The target is an SRPBCC family protein from the Terrabacteria group.

Target sequence: MSTSESAVISVTIDAPFAKVAADLADPYTHSEWATEFIAGPAIAGPEEGTVIVPVPAMGGPTRYKVDADIQRGIIDLYLAPGDAPFGPPLPVRLVTNGDGVDVLWVLGRNEMMDDAAWSGAQASMARELEGLKARHEV

Starting binder sequence: MTLEEYADAVVAWQRERYKDVLSEEELDLLERFIRASFEYGEAKAKGEKSPDFEKEEKEYNELYKEKISSISEWLEALRKQ

Structure prediction before any mutation:
């Protein structure tokens, strides 16, 4: 049986749903707010729709693509180190909240994370989502 | 671009981003974290024993919480003008 511990980290953003969704769908912008996870700007990747981002947690150069249905608030993120195949997506879901939007980010715990690492990953994601909120609430 | 050249570029980007917030010693810590992560990734890709960078990661996380988060809040306030 392979079901891992998971958590949903969320933020409420007082900004238009479509604006936030479009930003999340564009992997070239994520280094501006996901500053703990992504250590530098995206560059063009080896395949159409894929970029390379530097992700220290994944050992540096990481292939990154975003598969999005903006109107439905479905943002599926795919990361793979080096030449490795993409695994299952990292799901992000956007939900209308009045004139704004809730962003729901699902984190999974891998087998290498002890309790401190798992707690740290959740706290890091929460800080980065506050950065995403700040980016849009002008 | 070689892996070393890419790591150099990432380090340069990080140093520039935080030059007005972090001391030179703290920027060196950030550089060590980045380079350790790239070394880990290279060894793993080759099927070799990967070096551990947990110490560097922990030090980076503390630095981020103490200093980098504060500048992000300041930039947020500036954007709202």

All structures and binding effects described here, however plausible, are computed predictions and have not been measured.

The first variant carries S37→D in helix 2 of the binder, where the serine rests against target P56. It ranks about level with the starting design, which remains the current lead. The aspartate keeps the P56 contact, reaches target G59 and forms a hydrogen bond to the backbone of target G60. Elsewhere, binder M1 meets target I43, binder W13 meets target S31, and binder R17 forms a hydrogen bond to target T35. These additions bring no net gain, perhaps because the cost of removing water from a carboxylate offsets them.

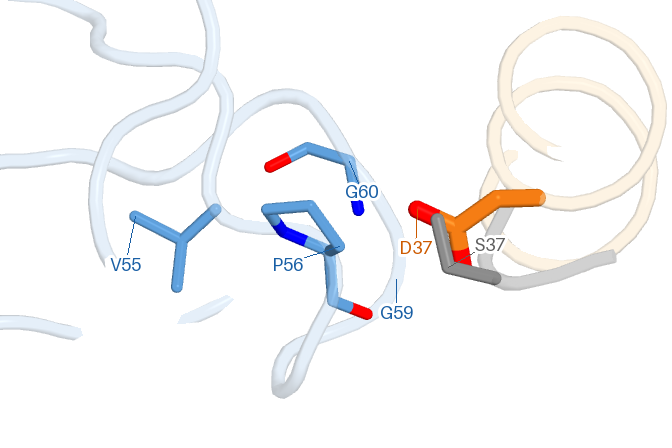
S37→D beside target V55, P56, G59 and G60, with the old side chain in gray, the new one in orange and target residues in blue. Throughout, dashed lines are the polar contacts of just the one model drawn; the text counts only contacts that most of the models share.

The next variant combines W13→F and R17→K in helix 1. The tryptophan lies across target A39, G40 and P41, and the arginine touches target T35. The calculation strongly disfavors the pair and cannot place the binder reliably. Both mutations are conservative, but they trim side chains on adjacent helical turns, which together may weaken this stretch of the interface. Neither can be blamed individually.

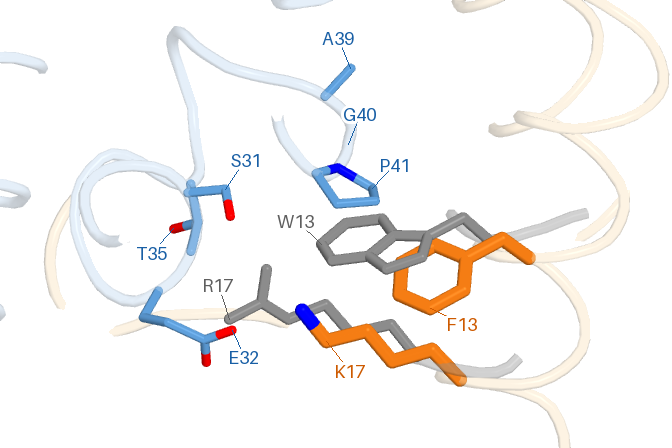
W13→F and R17→K, laid onto the earlier design's pose, with target S31, E32, T35, A39, G40 and P41.

In helix 2, G41→L replaces a binder glycine that only grazes target G59. This variant ranks far lower than the current lead, and its binding geometry is uncertain. Glycine has no side chain and allows a very close approach, so the leucine probably demands room that is unavailable beside the target backbone.

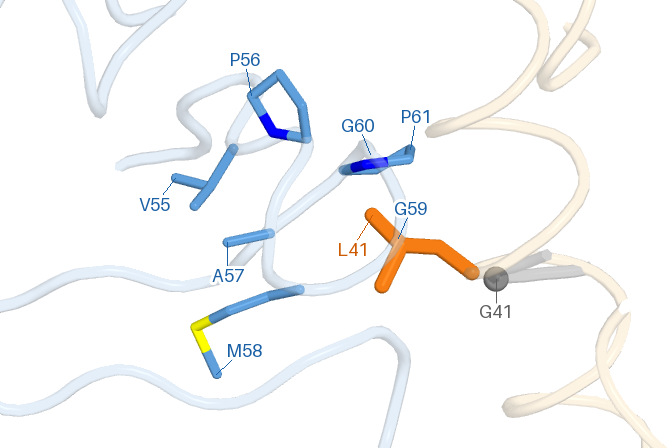
G41→L, laid onto the earlier design's pose, with target V55 through P61.

Y6→L is then tested together with S37→D. Binder Y6, in helix 1, sits against target I52, P54 and P61, while S37 touches target P56. The combination is strongly disfavored, and no dependable complex emerges. Since S37→D was tolerated alone, suspicion falls on the loss of the tyrosine, whose broad ring suits a surface of isoleucine and proline.

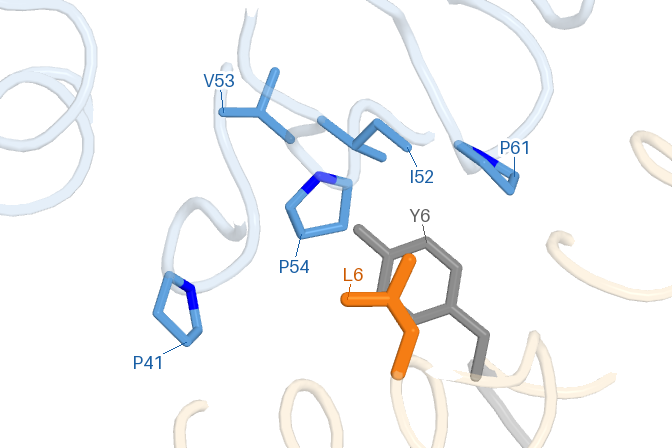
Y6→L with target P41, I52, V53, P54 and P61.

Near the end of helix 3, K80→V replaces a binder lysine that contacts target E137. The variant ranks higher and becomes the current lead. The valine makes no lasting contact with the target, so new packing does not explain the gain. The pairing of lysine with glutamate is evidently dispensable, as is often true of charge pairs exposed to water.

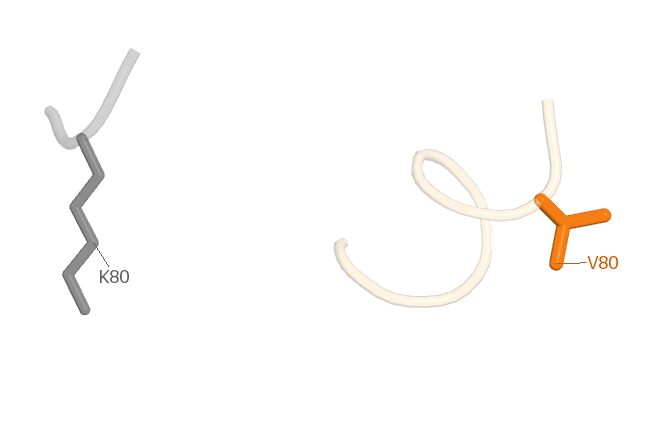
K80→V, with the old binder laid onto the new pose and no target residue near enough to draw.

On this background, F33→Y adds a hydroxyl to a helix 2 ring that lies against target P56. The ranking is essentially unchanged, and the mutation is not retained. The tyrosine keeps the proline contact, while binder Y60 and Y64 gain hydrogen bonds to the backbone of target E36. Either aromatic ring appears to serve P56 about equally well.

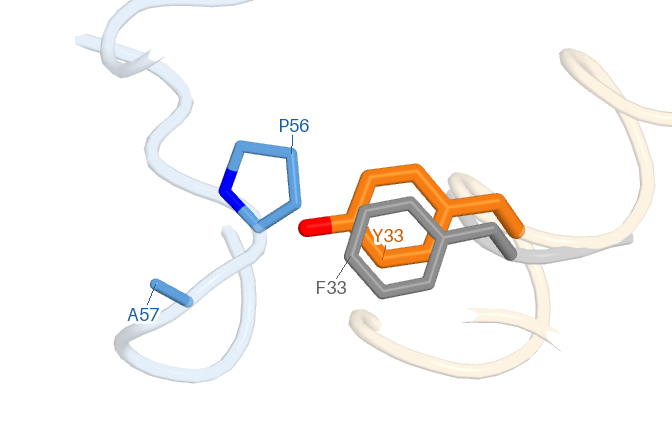
F33→Y with target P56 and A57.

The following variant pairs R17→K with I68→A. Binder R17 leans on target T35, whereas I68, in helix 3, has no consistent partner on the target. The calculation neither favors nor disfavors the pair, and the current lead stands. The lysine only brushes target S31 and T35, and the alanine comes marginally within reach of target R127. A looser contact at position 17 thus seems tolerable, at least in this context.

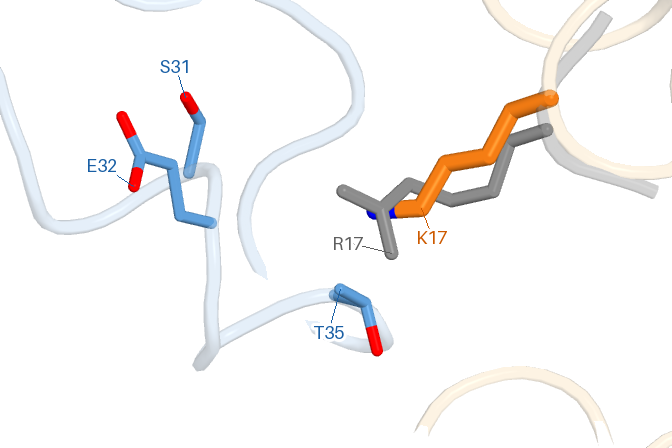
R17→K with target S31, E32 and T35.

Q14→M and F38→L alter helices 1 and 2 together. Binder Q14 touches target A39 and forms a hydrogen bond to its backbone, and binder F38 covers target P54, G60 and P61. The result ranks far lower, with no trustworthy placement of the binder. Methionine cannot reproduce the amide's hydrogen bond, and leucine lacks the flat face that fits against proline and glycine. Either loss, or both, could be responsible.

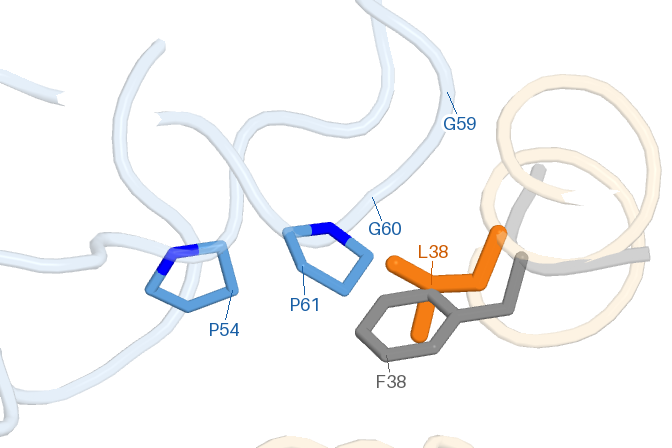
F38→L, laid onto the earlier design's pose, with target P54, G59, G60 and P61.

Another variant joins Y6→L to R17→K. In the current lead, binder Y6 contacts target I43 as well as I52, P54 and P61, and binder R17 contacts target T35. This pair is heavily disfavored by the calculation, which leaves the docking unresolved. Because lysine at position 17 was accepted alongside I68→A, the tyrosine substitution is again the likelier cause.

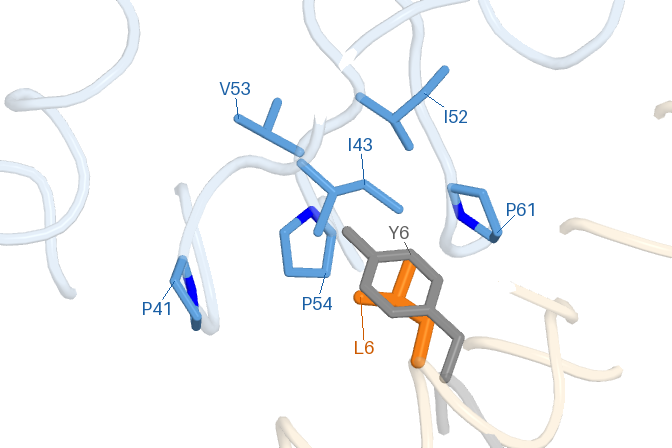
Y6→L, laid onto the earlier design's pose, with target P41, I43, I52, V53, P54 and P61.

Y6→L is also made alone, replacing the ring that spans target I43, I52, P54 and P61. It ranks far below the current lead and yields no reliable complex. This isolates the mutation and suffices to account for both earlier pairs that contained it. Hydrophobicity is apparently not enough here, and the shorter, branched leucine probably cannot bridge the patch that tyrosine covers.

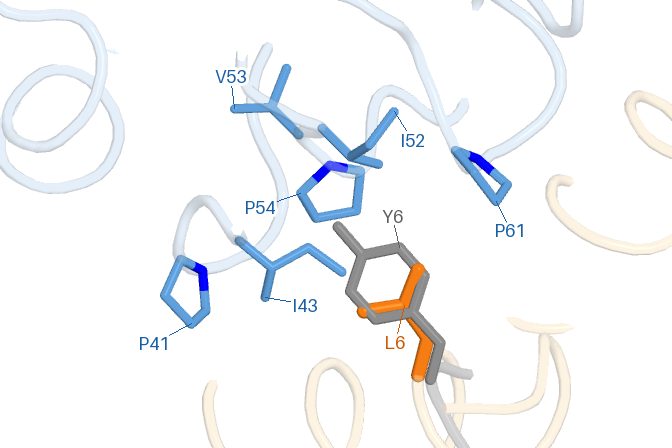
Y6→L as a single mutation, laid onto the earlier design's pose, with target P41, I43, I52, V53, P54 and P61.

A9→L is next combined with F33→Y. Binder A9, in helix 1, makes no regular contact with the target, and F33 rests on target P56. The calculation favors this variant, which becomes the current lead. L9 now reaches target P41, and Y33 stays on P56. The binder shifts, so that its Y6 forms hydrogen bonds to the backbone of target P41 and I52 and its M1 meets target I43, while its W13 loses target A39. Since F33→Y alone was neutral, the added nonpolar contact from L9 is the likelier source of the gain, although A9→L is not tested separately.

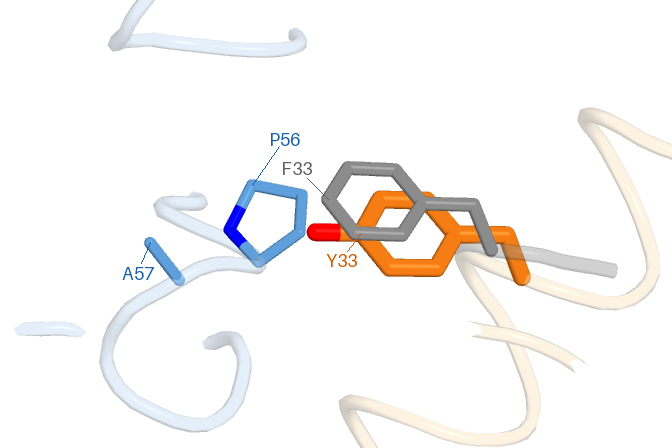
F33→Y with target P56 and A57.

W13→E and G41→H follow. The binder's tryptophan now lies over target G40 and P41, and its glycine just skims target G59. The variant ranks far lower, and the binder has no well-defined position. Glutamate would put a charge on a surface with no complementary side chain, and histidine, like leucine before it, would add bulk at binder position 41. Both explanations are plausible, and the pair does not separate them.

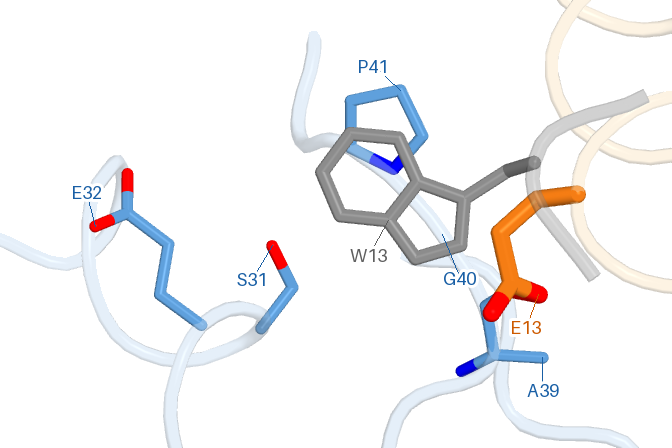
W13→E with target S31, E32, A39, G40 and P41.

In helix 3, L75→M changes a binder residue with no persistent target contact. Its rank is about the same as that of the current lead, so the leucine stays. The methionine also remains clear of the target, consistent with a mild exchange of nonpolar side chains outside the interface.

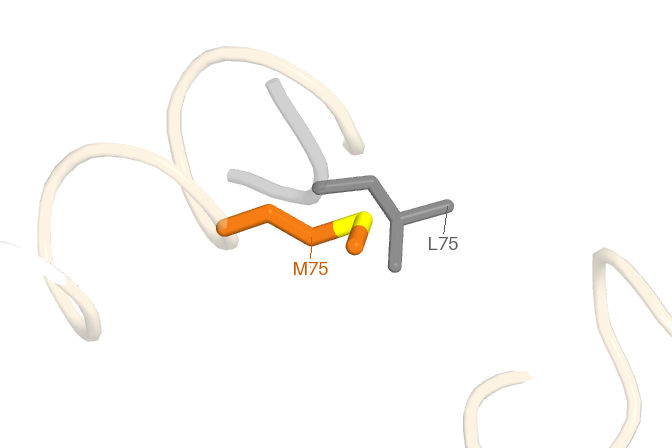
L75→M, with no target residue near enough to draw.

L22→F, in a binder loop, is tested with R79→L in helix 3. Neither original residue engages the target in the current lead, although R79 touched target V138 in the starting design. The pair is favored by the calculation and is carried forward. Neither new side chain engages the target, but the binder settles differently, bringing its I68 against target R127. Binder M1 leaves target I43, and hydrogen bonds from binder R17 to target T35 and from binder Y64 to target R127 are lost. These contacts do not clearly explain the gain, which may arise within the binder's own fold.

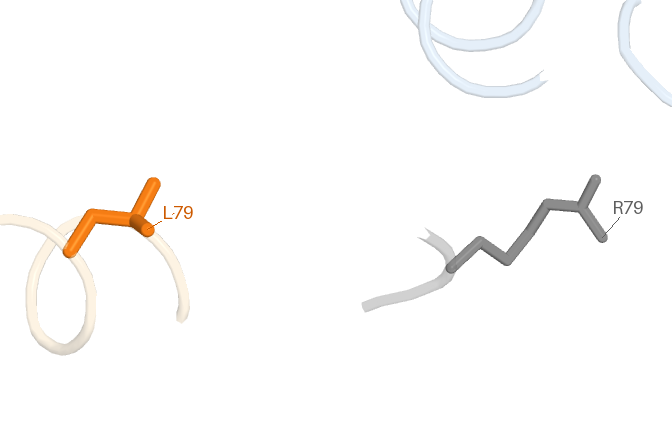
R79→L, with the old binder laid onto the new pose and no target residue near enough to draw.

The next variant carries W13→F and A45→K. Binder W13 contacts target G40 and P41, while A45, in helix 2, stays off the target. It ranks higher and takes over as the current lead. F13 keeps the tryptophan's contacts and recovers target A39, whereas K45 finds no stable partner. The smaller ring may fit better now that L9 sits a turn away, though a contribution from the lysine cannot be excluded. W13→F was also part of a strongly disfavored pair, so its value seems to depend on the surrounding sequence.

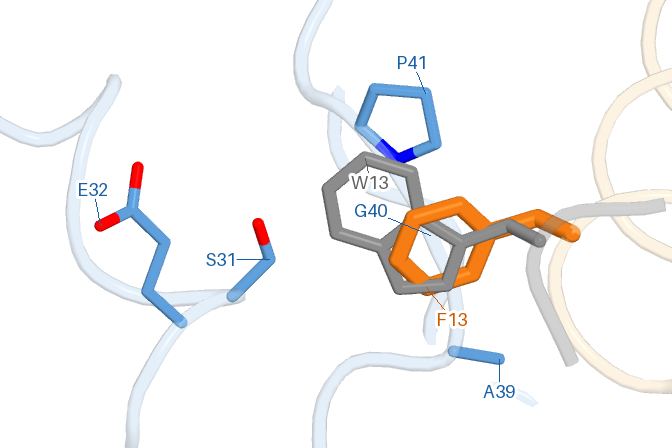
W13→F with target S31, E32, A39, G40 and P41.

L75→M is then combined with V80→K, which restores the original lysine. Binder L75 now lightly touches target T35, and V80 has no regular target contact. The calculation strongly disfavors this variant, and the binder adopts a different pose. M75 lies against target I43, I52 and P61, the patch that Y6 occupies in the current lead, while K80 makes no lasting contact. The earlier neutrality of L75→M and benefit of K80→V point toward the lysine, but the background has changed and the methionine may help draw the binder into this other arrangement.

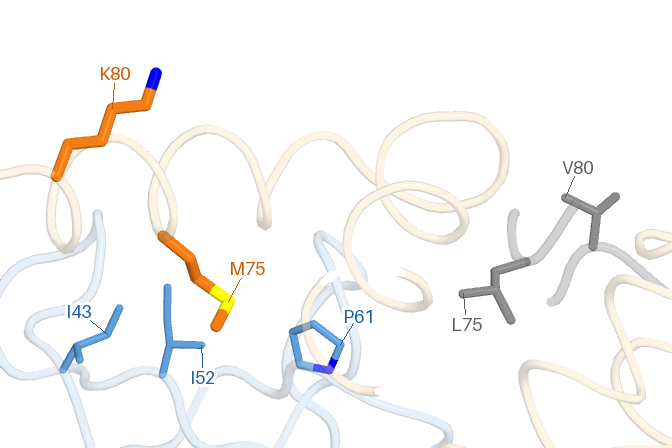
L75→M and V80→K, with the old binder laid onto the new pose, and target I43, I52 and P61.

The best design overall is therefore the variant that introduced W13→F and A45→K. It carries A9→L, W13→F, L22→F, F33→Y, A45→K, R79→L and K80→V, ranks far higher than the starting design, and has a confidently predicted interface.

Final binder sequence: MTLEEYADLVVAFQRERYKDVFSEEELDLLERYIRASFEYGEAKKKGEKSPDFEKEEKEYNELYKEKISSISEWLEALLVQ

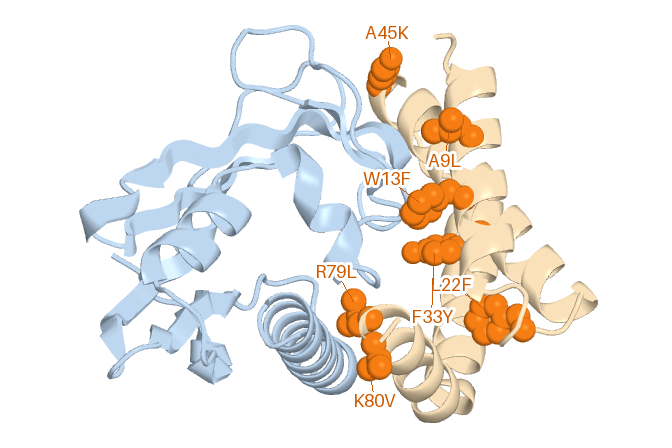
The final complex, with the target in pale blue, the binder in pale orange and side chains that differ from the start as orange spheres.

The predictions favor a binder that covers this target's prolines and glycines with aromatic and nonpolar side chains while forming hydrogen bonds to its exposed backbone. The clearest preference is for tyrosine at binder position 6, which spans target I43, I52, P54 and P61 and bonds to the backbone of P41 and I52. Along the same helix, L3, L9, V10 and an aromatic residue at 13 cover target P61, P54 and the loop from A39 to P41, and Q14 bonds to the A39 backbone. In helix 2, the favored designs present phenylalanine or tyrosine at 33 to target P56, a small polar residue at 37 to P56 and G60, and phenylalanine at 38 to P54, G60 and P61. Binder R17, Y64 and I68 extend the interface to target S31, T35, E36 and R127, though positions 17 and 68 appear more tolerant.

The calculations argue against leucine at binder position 6 and bulk at position 41. On the weaker evidence of paired mutations, they also discourage a negative charge at 13 and the joint loss of the amide at 14 and the ring at 38. At the end of helix 3 they prefer valine to lysine at position 80, even though the valine stays off the target.